# Substitutions in a minibinder against Xenopus baculoviral IAP repeat-containing protein 5.1-A

The site on baculoviral IAP repeat-containing protein 5.1-A from Xenopus laevis posed a problem of mixed chemistry. Its long helical surface interspersed aliphatic and aromatic side chains with charged ones, so a binder had to cover the nonpolar patches while leaving polar groups access to water or a partner. All structures and outcomes described here were computed, so each change in binding was a prediction rather than a measurement.

Target sequence: MYSAKNRFVQAVQRLQDFKNMYDYDARLATFADWPFTENCKCTPESMAKAGFVHCPTENEPDVACCFFCLKELEGWEPDDDPWTEHSKRSANCGFLSLTKCVNDLTMEGFLRLEGDRIKSFYRKFSTVVLQYVEEEMTAATKRLLEYFSNQHHCSIDLDH

Starting minibinder, 89 residues: MKVSEEQIDVILEILEQAKKKVKENKDPLIVLHAILQAEFFFGDDDYDKIYEELIDSVKEGDDIDLEELMDKVIELVKEEKKLVEEKKN

Modelled complex:
Amino acid sequence: MYSAKNRFVQAVQRLQDFKNMYDYDARLATFADWPFTENCKCTPESMAKAGFVHCPTENEPDVACCFFCLKELEGWEPDDDPWTEHSKRSANCGFLSLTKCVNDLTMEGFLRLEGDRIKSFYRKFSTVVLQYVEEEMTAATKRLLEYFSNQHHCSIDLDH
Amino acid sequence: MKVSEEQIDVILEILEQAKKKVKENKDPLIVLHAILQAEFFFGDDDYDKIYEELIDSVKEGDDIDLEELMDKVIELVKEEKKLVEEKKN
Repeated sequence: MYSAKNRFVQAVQRLQDFKNMYDYDARLATFADWPFTENCKCTPESMAKAGFVHCPTENEPDVACCFFCLKELEGWEPDDDPWTEHSKRSANCGFLSLTKCVNDLTMEGFLRLEGDRIKSFYRKFSTVVLQYVEEEMTAATKRLLEYFSNQHHCSIDLDH
Repeated sequence: MKVSEEQIDVILEILEQAKKKVKENKDPLIVLHAILQAEFFFGDDDYDKIYEELIDSVKEGDDIDLEELMDKVIELVKEEKKLVEEKKN
């Protein structure tokens, strides 16, 4: 049931949803069911400060993903410091390299930052992106067309 | 994976839809995504030049002709298509 189009649409939806995760409070809100709240370094607040969002699965309640570089970490222990663990595993993360709040950036600074986030997406999901283009080529070949106004291609109009 | 002529046509359709959205919404992030998408498929330094042009326009605060930048991206991708067509001869 998982076509390359469907996987690509889901990946791009995450890219768009994670744009909202530049906001600390938005990241913090994802940790409502996070297992570590007391007597630990990896509190929801510390996880959110380090750029993580909570991405649990049914079998893995402690999966966290950086909204920016998309690094996923699991197997958290109470003494783990989220910032340290993130930087060890993703030393080139542009979020960790920020020296001021995102809200204090110029438009130039934000475009460069967002560009780096988008580059991380293409690096992480390159296989999904290439498979999607291949499937769209096959589908377009089979269509009678066309219309028109052209059908919307899913990759850019994922705000539906 | 090689990018075939048919795959380039799909990429061009995606870029034309982005241009339509830029016409409606004047959002430089649409152009940013289009540039980086094209750079991902083709890896040409010319896409970096368009990227820096976008950044410079925003930094200077001038009216940004985002449609013109989209046209530059689309034209570079059309040039990629011509190169693929020439290899078939």

In the starting model, binder helix 2 ran along the target from Phe110 to Val133. Helix 1 met target Val133 and Met137 at one end of the site, while helix 3 covered target Met107, Glu108, Leu111 and Arg112 at the other. Each design made one substitution in the current lead, initially the starting sequence, and was compared with it.

Design 1. Lys20 to Asn, in binder helix 1, left predicted affinity essentially unchanged. Neither side chain kept a contact with the target, which probably explained why shortening it and removing its charge mattered little. The starting sequence remained the current lead.

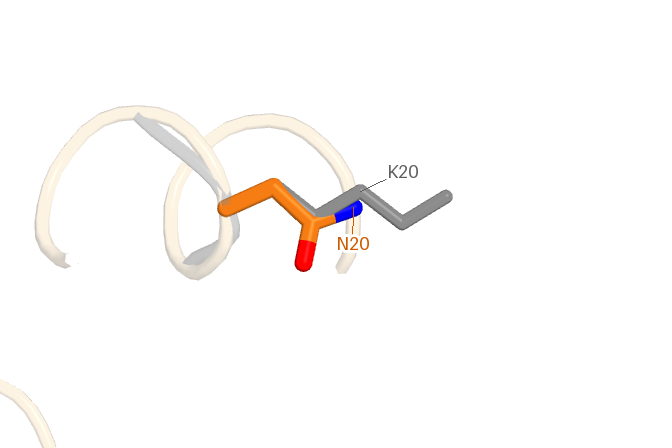
Lys20 to Asn, with the old binder laid onto the new pose, the old side chain gray and the new one orange; target residues, blue in close-ups, were too distant to draw. These views use one predicted model apiece and draw its polar contacts as dashes; only those that persist from model to model count as bonds in the text.

Design 2. Val3 to Leu, in the binder's N-terminal loop, was predicted to strengthen binding greatly. Neither residue held a contact with the target, but binder Gln7 gained a hydrogen bond to target Glu134. The longer side chain may have acted indirectly, adjusting how the start of helix 1 sat. This design became the current lead, and Leu3 was carried forward.

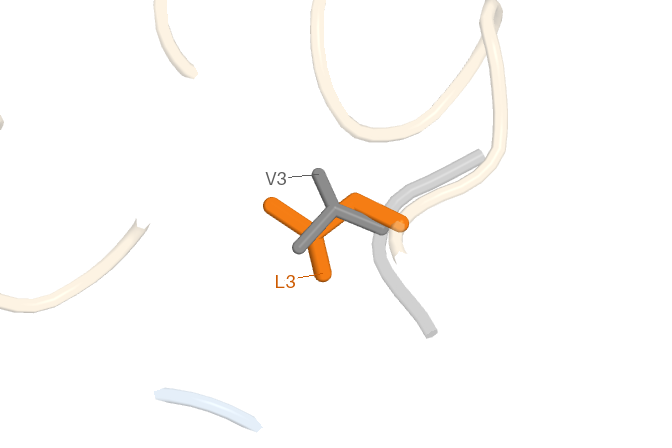
Val3 to Leu, with no target residue near enough to draw.

Design 3. Val10 to Met, in binder helix 1, came out far behind in the prediction. Valine had nestled against target Val133, Glu136 and Met137, whereas methionine found no lasting contact. Binder Gln7 lost its hydrogen bond, and binder Leu32 and His33 lost their packing on target Ile118 and Tyr122, respectively. A compact, branched side chain apparently fitted here better than a long, flexible one, and Val10 was kept.

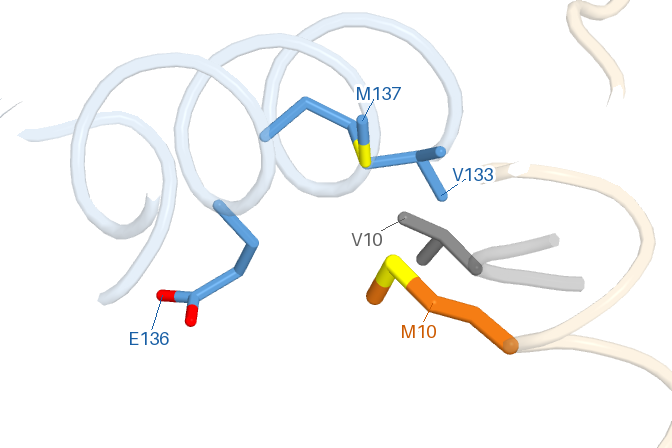
Val10 to Met, with target Val133, Glu136 and Met137.

Design 4. With Gln7 to His, also in binder helix 1, predicted affinity decreased. Like glutamine, histidine touched target Val133 and hydrogen-bonded to Glu134, and it also packed against that glutamate. The contacts therefore did not explain the decline. Gln7 stayed.

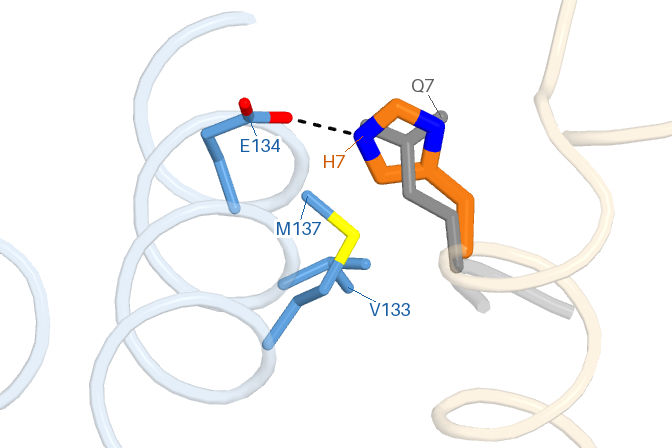
Gln7 to His, with target Val133, Glu134 and Met137.

Design 5. Phe41 to Tyr, in binder helix 2, ranked lower than the current lead. Phenylalanine had covered target Val129, Leu130 and Val133, but tyrosine retained only Val133. The binder shifted, losing the Gln7 hydrogen bond and the contacts of its Val10 with target Val133 and its Leu32 with target Ile118. The added hydroxyl was probably hard to accommodate on this nonpolar patch, and the substitution was dropped.

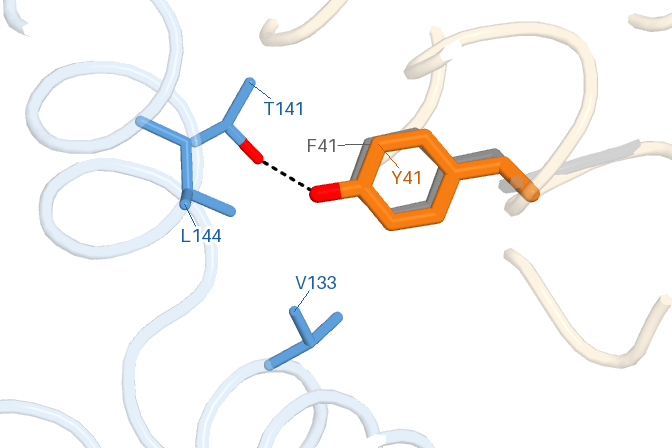
Phe41 to Tyr, with the old binder laid onto the new pose and target Val133, Thr141 and Leu144 drawn.

Design 6. Gln37 to Arg, in binder helix 2, ranked far lower and was set aside. Glutamine had both packed against target Tyr122 and hydrogen-bonded to it. The arginine variant could not be placed reliably on the target, so its contacts were unknown. A longer, charged group may have been a poor replacement for the neutral amide, although that reading was tentative.

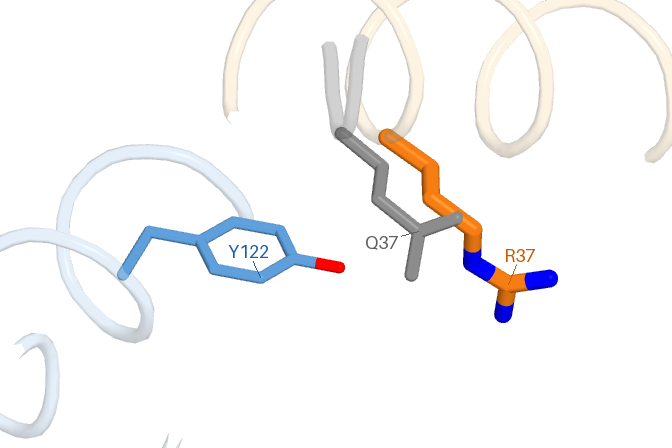
Gln37 to Arg, with target Tyr122.

Design 7. Leu36 to Phe, in binder helix 2, was predicted to weaken binding. Leucine had lain against target Gly115, Ile118 and Lys119, and phenylalanine gave up the Ile118 contact. Glycine leaves a shallow hollow on a helix, and leucine's branched tip may have fitted it better than a flat ring. Leu36 was retained.

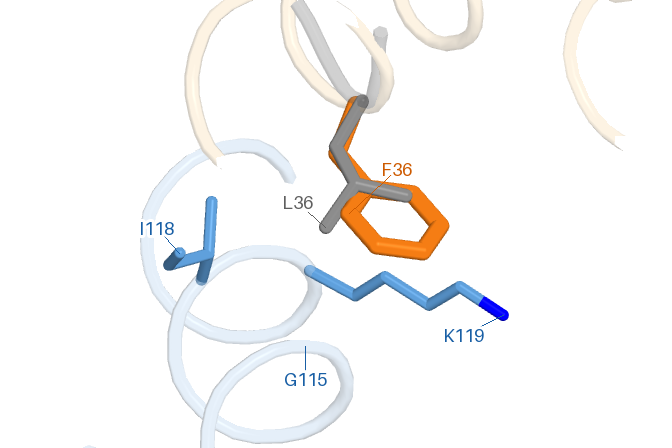
Leu36 to Phe, with target Gly115, Ile118 and Lys119.

Design 8. Ile55 to Leu, in binder helix 3, came out behind in the prediction. Isoleucine had touched target Glu108, Leu111 and Arg112, while leucine reached only the last two. The binder also moved, and its His33 no longer packed against target Tyr122. Since the two side chains are isomers, shape was the likely cause. The current lead kept Ile55.

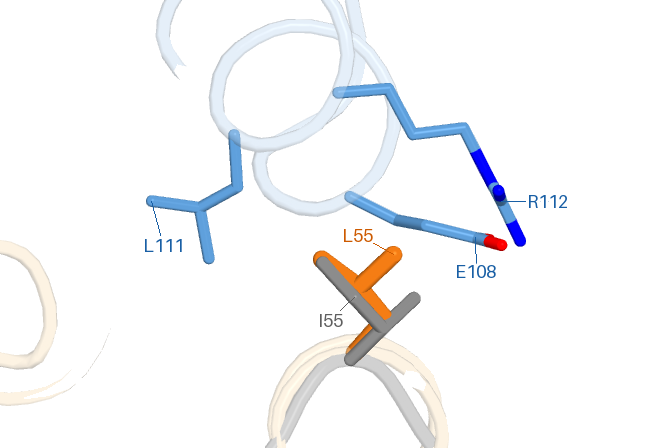
Ile55 to Leu, with target Glu108, Leu111 and Arg112.

Design 9. After Val58 to Ile, in binder helix 3, predicted affinity decreased sharply. Both residues rested on target Met107 and Leu111, so the local contacts offered no explanation. The distant hydrogen bond from binder Gln7 to target Glu134 disappeared, suggesting that the extra carbon may have disturbed the fit farther along the interface. Val58 stayed.

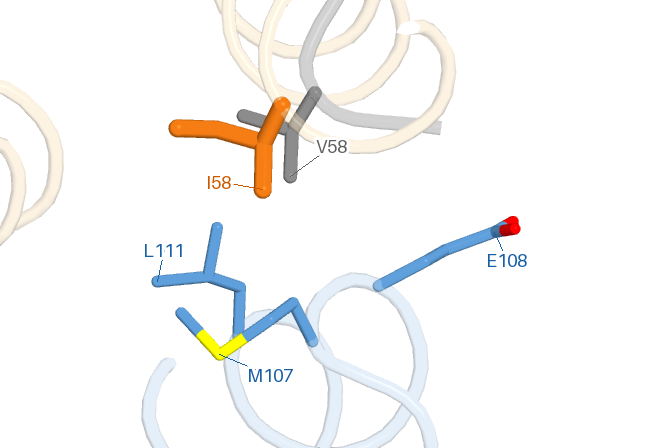
Val58 to Ile, with target Met107, Glu108 and Leu111.

Design 10. Tyr51 to Leu, in binder helix 3, was predicted to diminish binding. Tyrosine had only grazed target Leu111 and Arg112, and leucine made no persistent contact. Binder Ile55 also lost its packing on target Leu111, so the ring may have served mainly to support this neighbor one helical turn away. Tyr51 was kept.

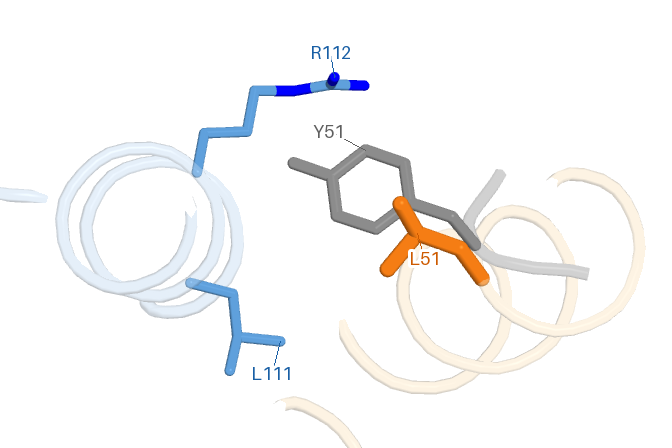
Tyr51 to Leu, with target Leu111 and Arg112.

Design 11. Phe41 to Leu, in binder helix 2, ranked lower. Leucine held none of the ring's contacts with target Val129, Leu130 and Val133. The binder shifted, its Glu6 left target Met137, and its Gln7 lost both target Val133 and the bond to Glu134. Together with the tyrosine result, this suggested a need for both reach and a wholly nonpolar side chain. Phe41 remained.

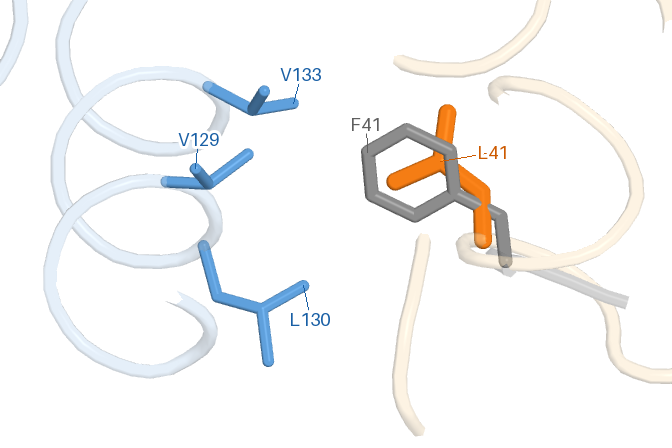
Phe41 to Leu, with target Val129, Leu130 and Val133.

Design 12. Gln37 to Leu, in binder helix 2, was predicted to weaken binding greatly and was not adopted. Leucine still lay against target Tyr122 but could not hydrogen-bond to it. Binder His33 also lost its bond to that tyrosine, while binder Gln7 lost its bond to target Glu134 and binder Val10 its contact with target Glu136. Covering the tyrosine apparently did not make up for removing its polar partners.

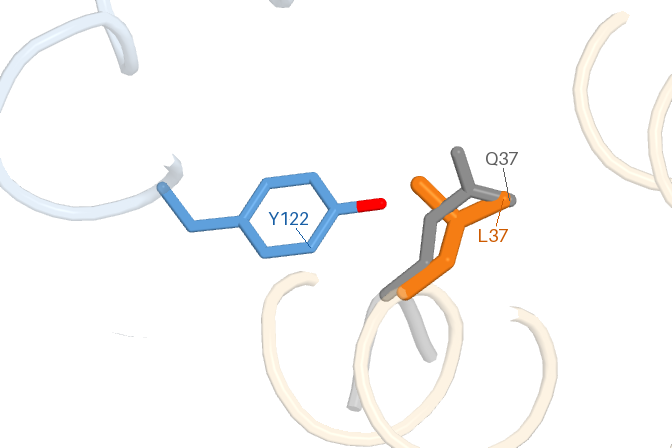
Gln37 to Leu, with target Tyr122.

Design 13. Gln37 to Met, at the same binder position, came out behind in the prediction. Methionine preserved the packing on target Tyr122 without glutamine's hydrogen bond, and the same Gln7 and Val10 interactions were lost as with leucine. Its unbranched chain may have mimicked glutamine better, making the setback smaller. The current lead kept Gln37.

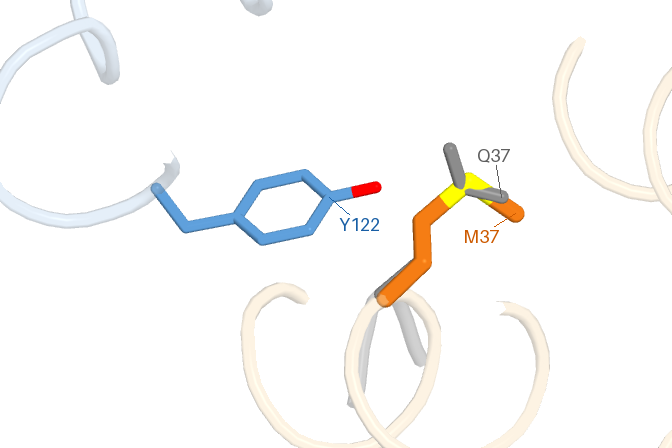
Gln37 to Met, with target Tyr122.

Design 14. Ile14 to Met, in binder helix 1, was predicted to boost binding by a large margin. Isoleucine had scarcely reached target Tyr132, whereas methionine packed against it. The longer chain probably closed the gap, and its polarizable sulfur is generally well suited to aromatic rings. This design became the current lead, carrying both Leu3 and Met14.

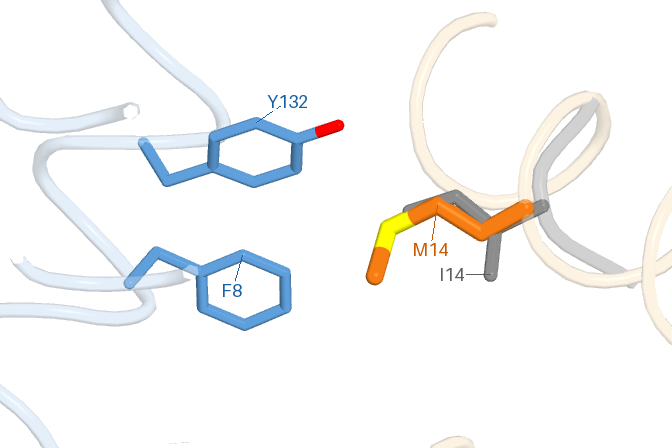
Ile14 to Met, with target Phe8 and Tyr132.

Design 15. With Ile55 to Met, in binder helix 3, predicted affinity decreased. Methionine kept isoleucine's contacts with target Glu108, Leu111 and Arg112, but binder Val10, Met14 and Leu29 lost theirs with target Val133, Tyr132 and Phe110, respectively. As the leucine variant had also suggested, isoleucine's branch near the backbone may have helped seat the binder as a whole. Ile55 was retained.

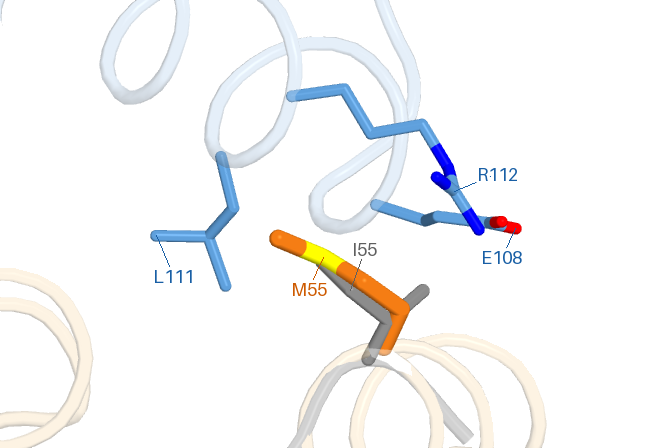
Ile55 to Met, with target Glu108, Leu111 and Arg112.

Design 14 was the best overall. It combined Val3 to Leu with Ile14 to Met, ranked far higher than the starting sequence and had a confidently predicted interface.

Final sequence: MKLSEEQIDVILEMLEQAKKKVKENKDPLIVLHAILQAEFFFGDDDYDKIYEELIDSVKEGDDIDLEELMDKVIELVKEEKKLVEEKKN

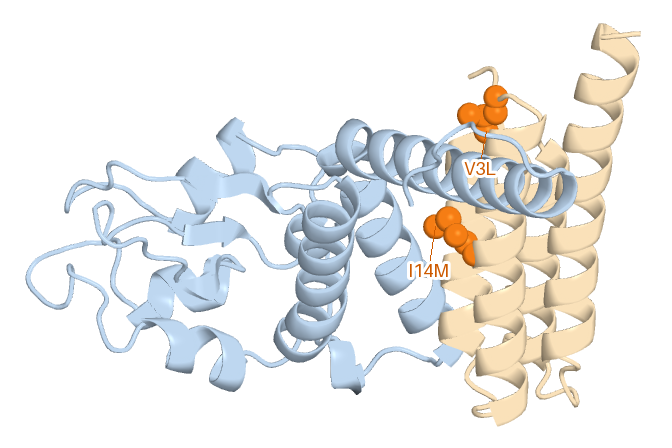
The final complex, with the target pale blue, the binder pale orange, and binder Leu3 and Met14 as orange spheres.

The predictions favored a closely fitted nonpolar face with a few polar partners. On binder helix 2, Leu29, Leu32 and Leu36 covered the target between Phe110 and Lys119, and Phe40 and Phe41 continued from target Tyr122 to Val133. Binder His33 and Gln37 hydrogen-bonded to target Tyr122, with the neutral amide preferred at position 37. Helix 3 did best with the beta-branched Ile55 and compact Val58 against target Leu111 and the aromatic Tyr51 nearby, while its Glu52 formed a salt bridge with target Arg112. The roles of binder Leu29, Leu32, His33, Phe40 and Glu52 rested on modelled contacts alone, since none was varied.

Toward the binder's N-terminus, the predictions favored leucine at position 3, glutamine at 7 bonded to target Glu134, a small branched valine at 10, and a methionine at 14 long enough to reach target Tyr132. They disfavored extra bulk at binder positions 10, 36 and 58, a ring at 7, and loss of the ring at 41 or 51. Adding a hydroxyl at 41, altering the branching at 55, or replacing the amide at 37 with a charged or nonpolar group also lowered predicted affinity.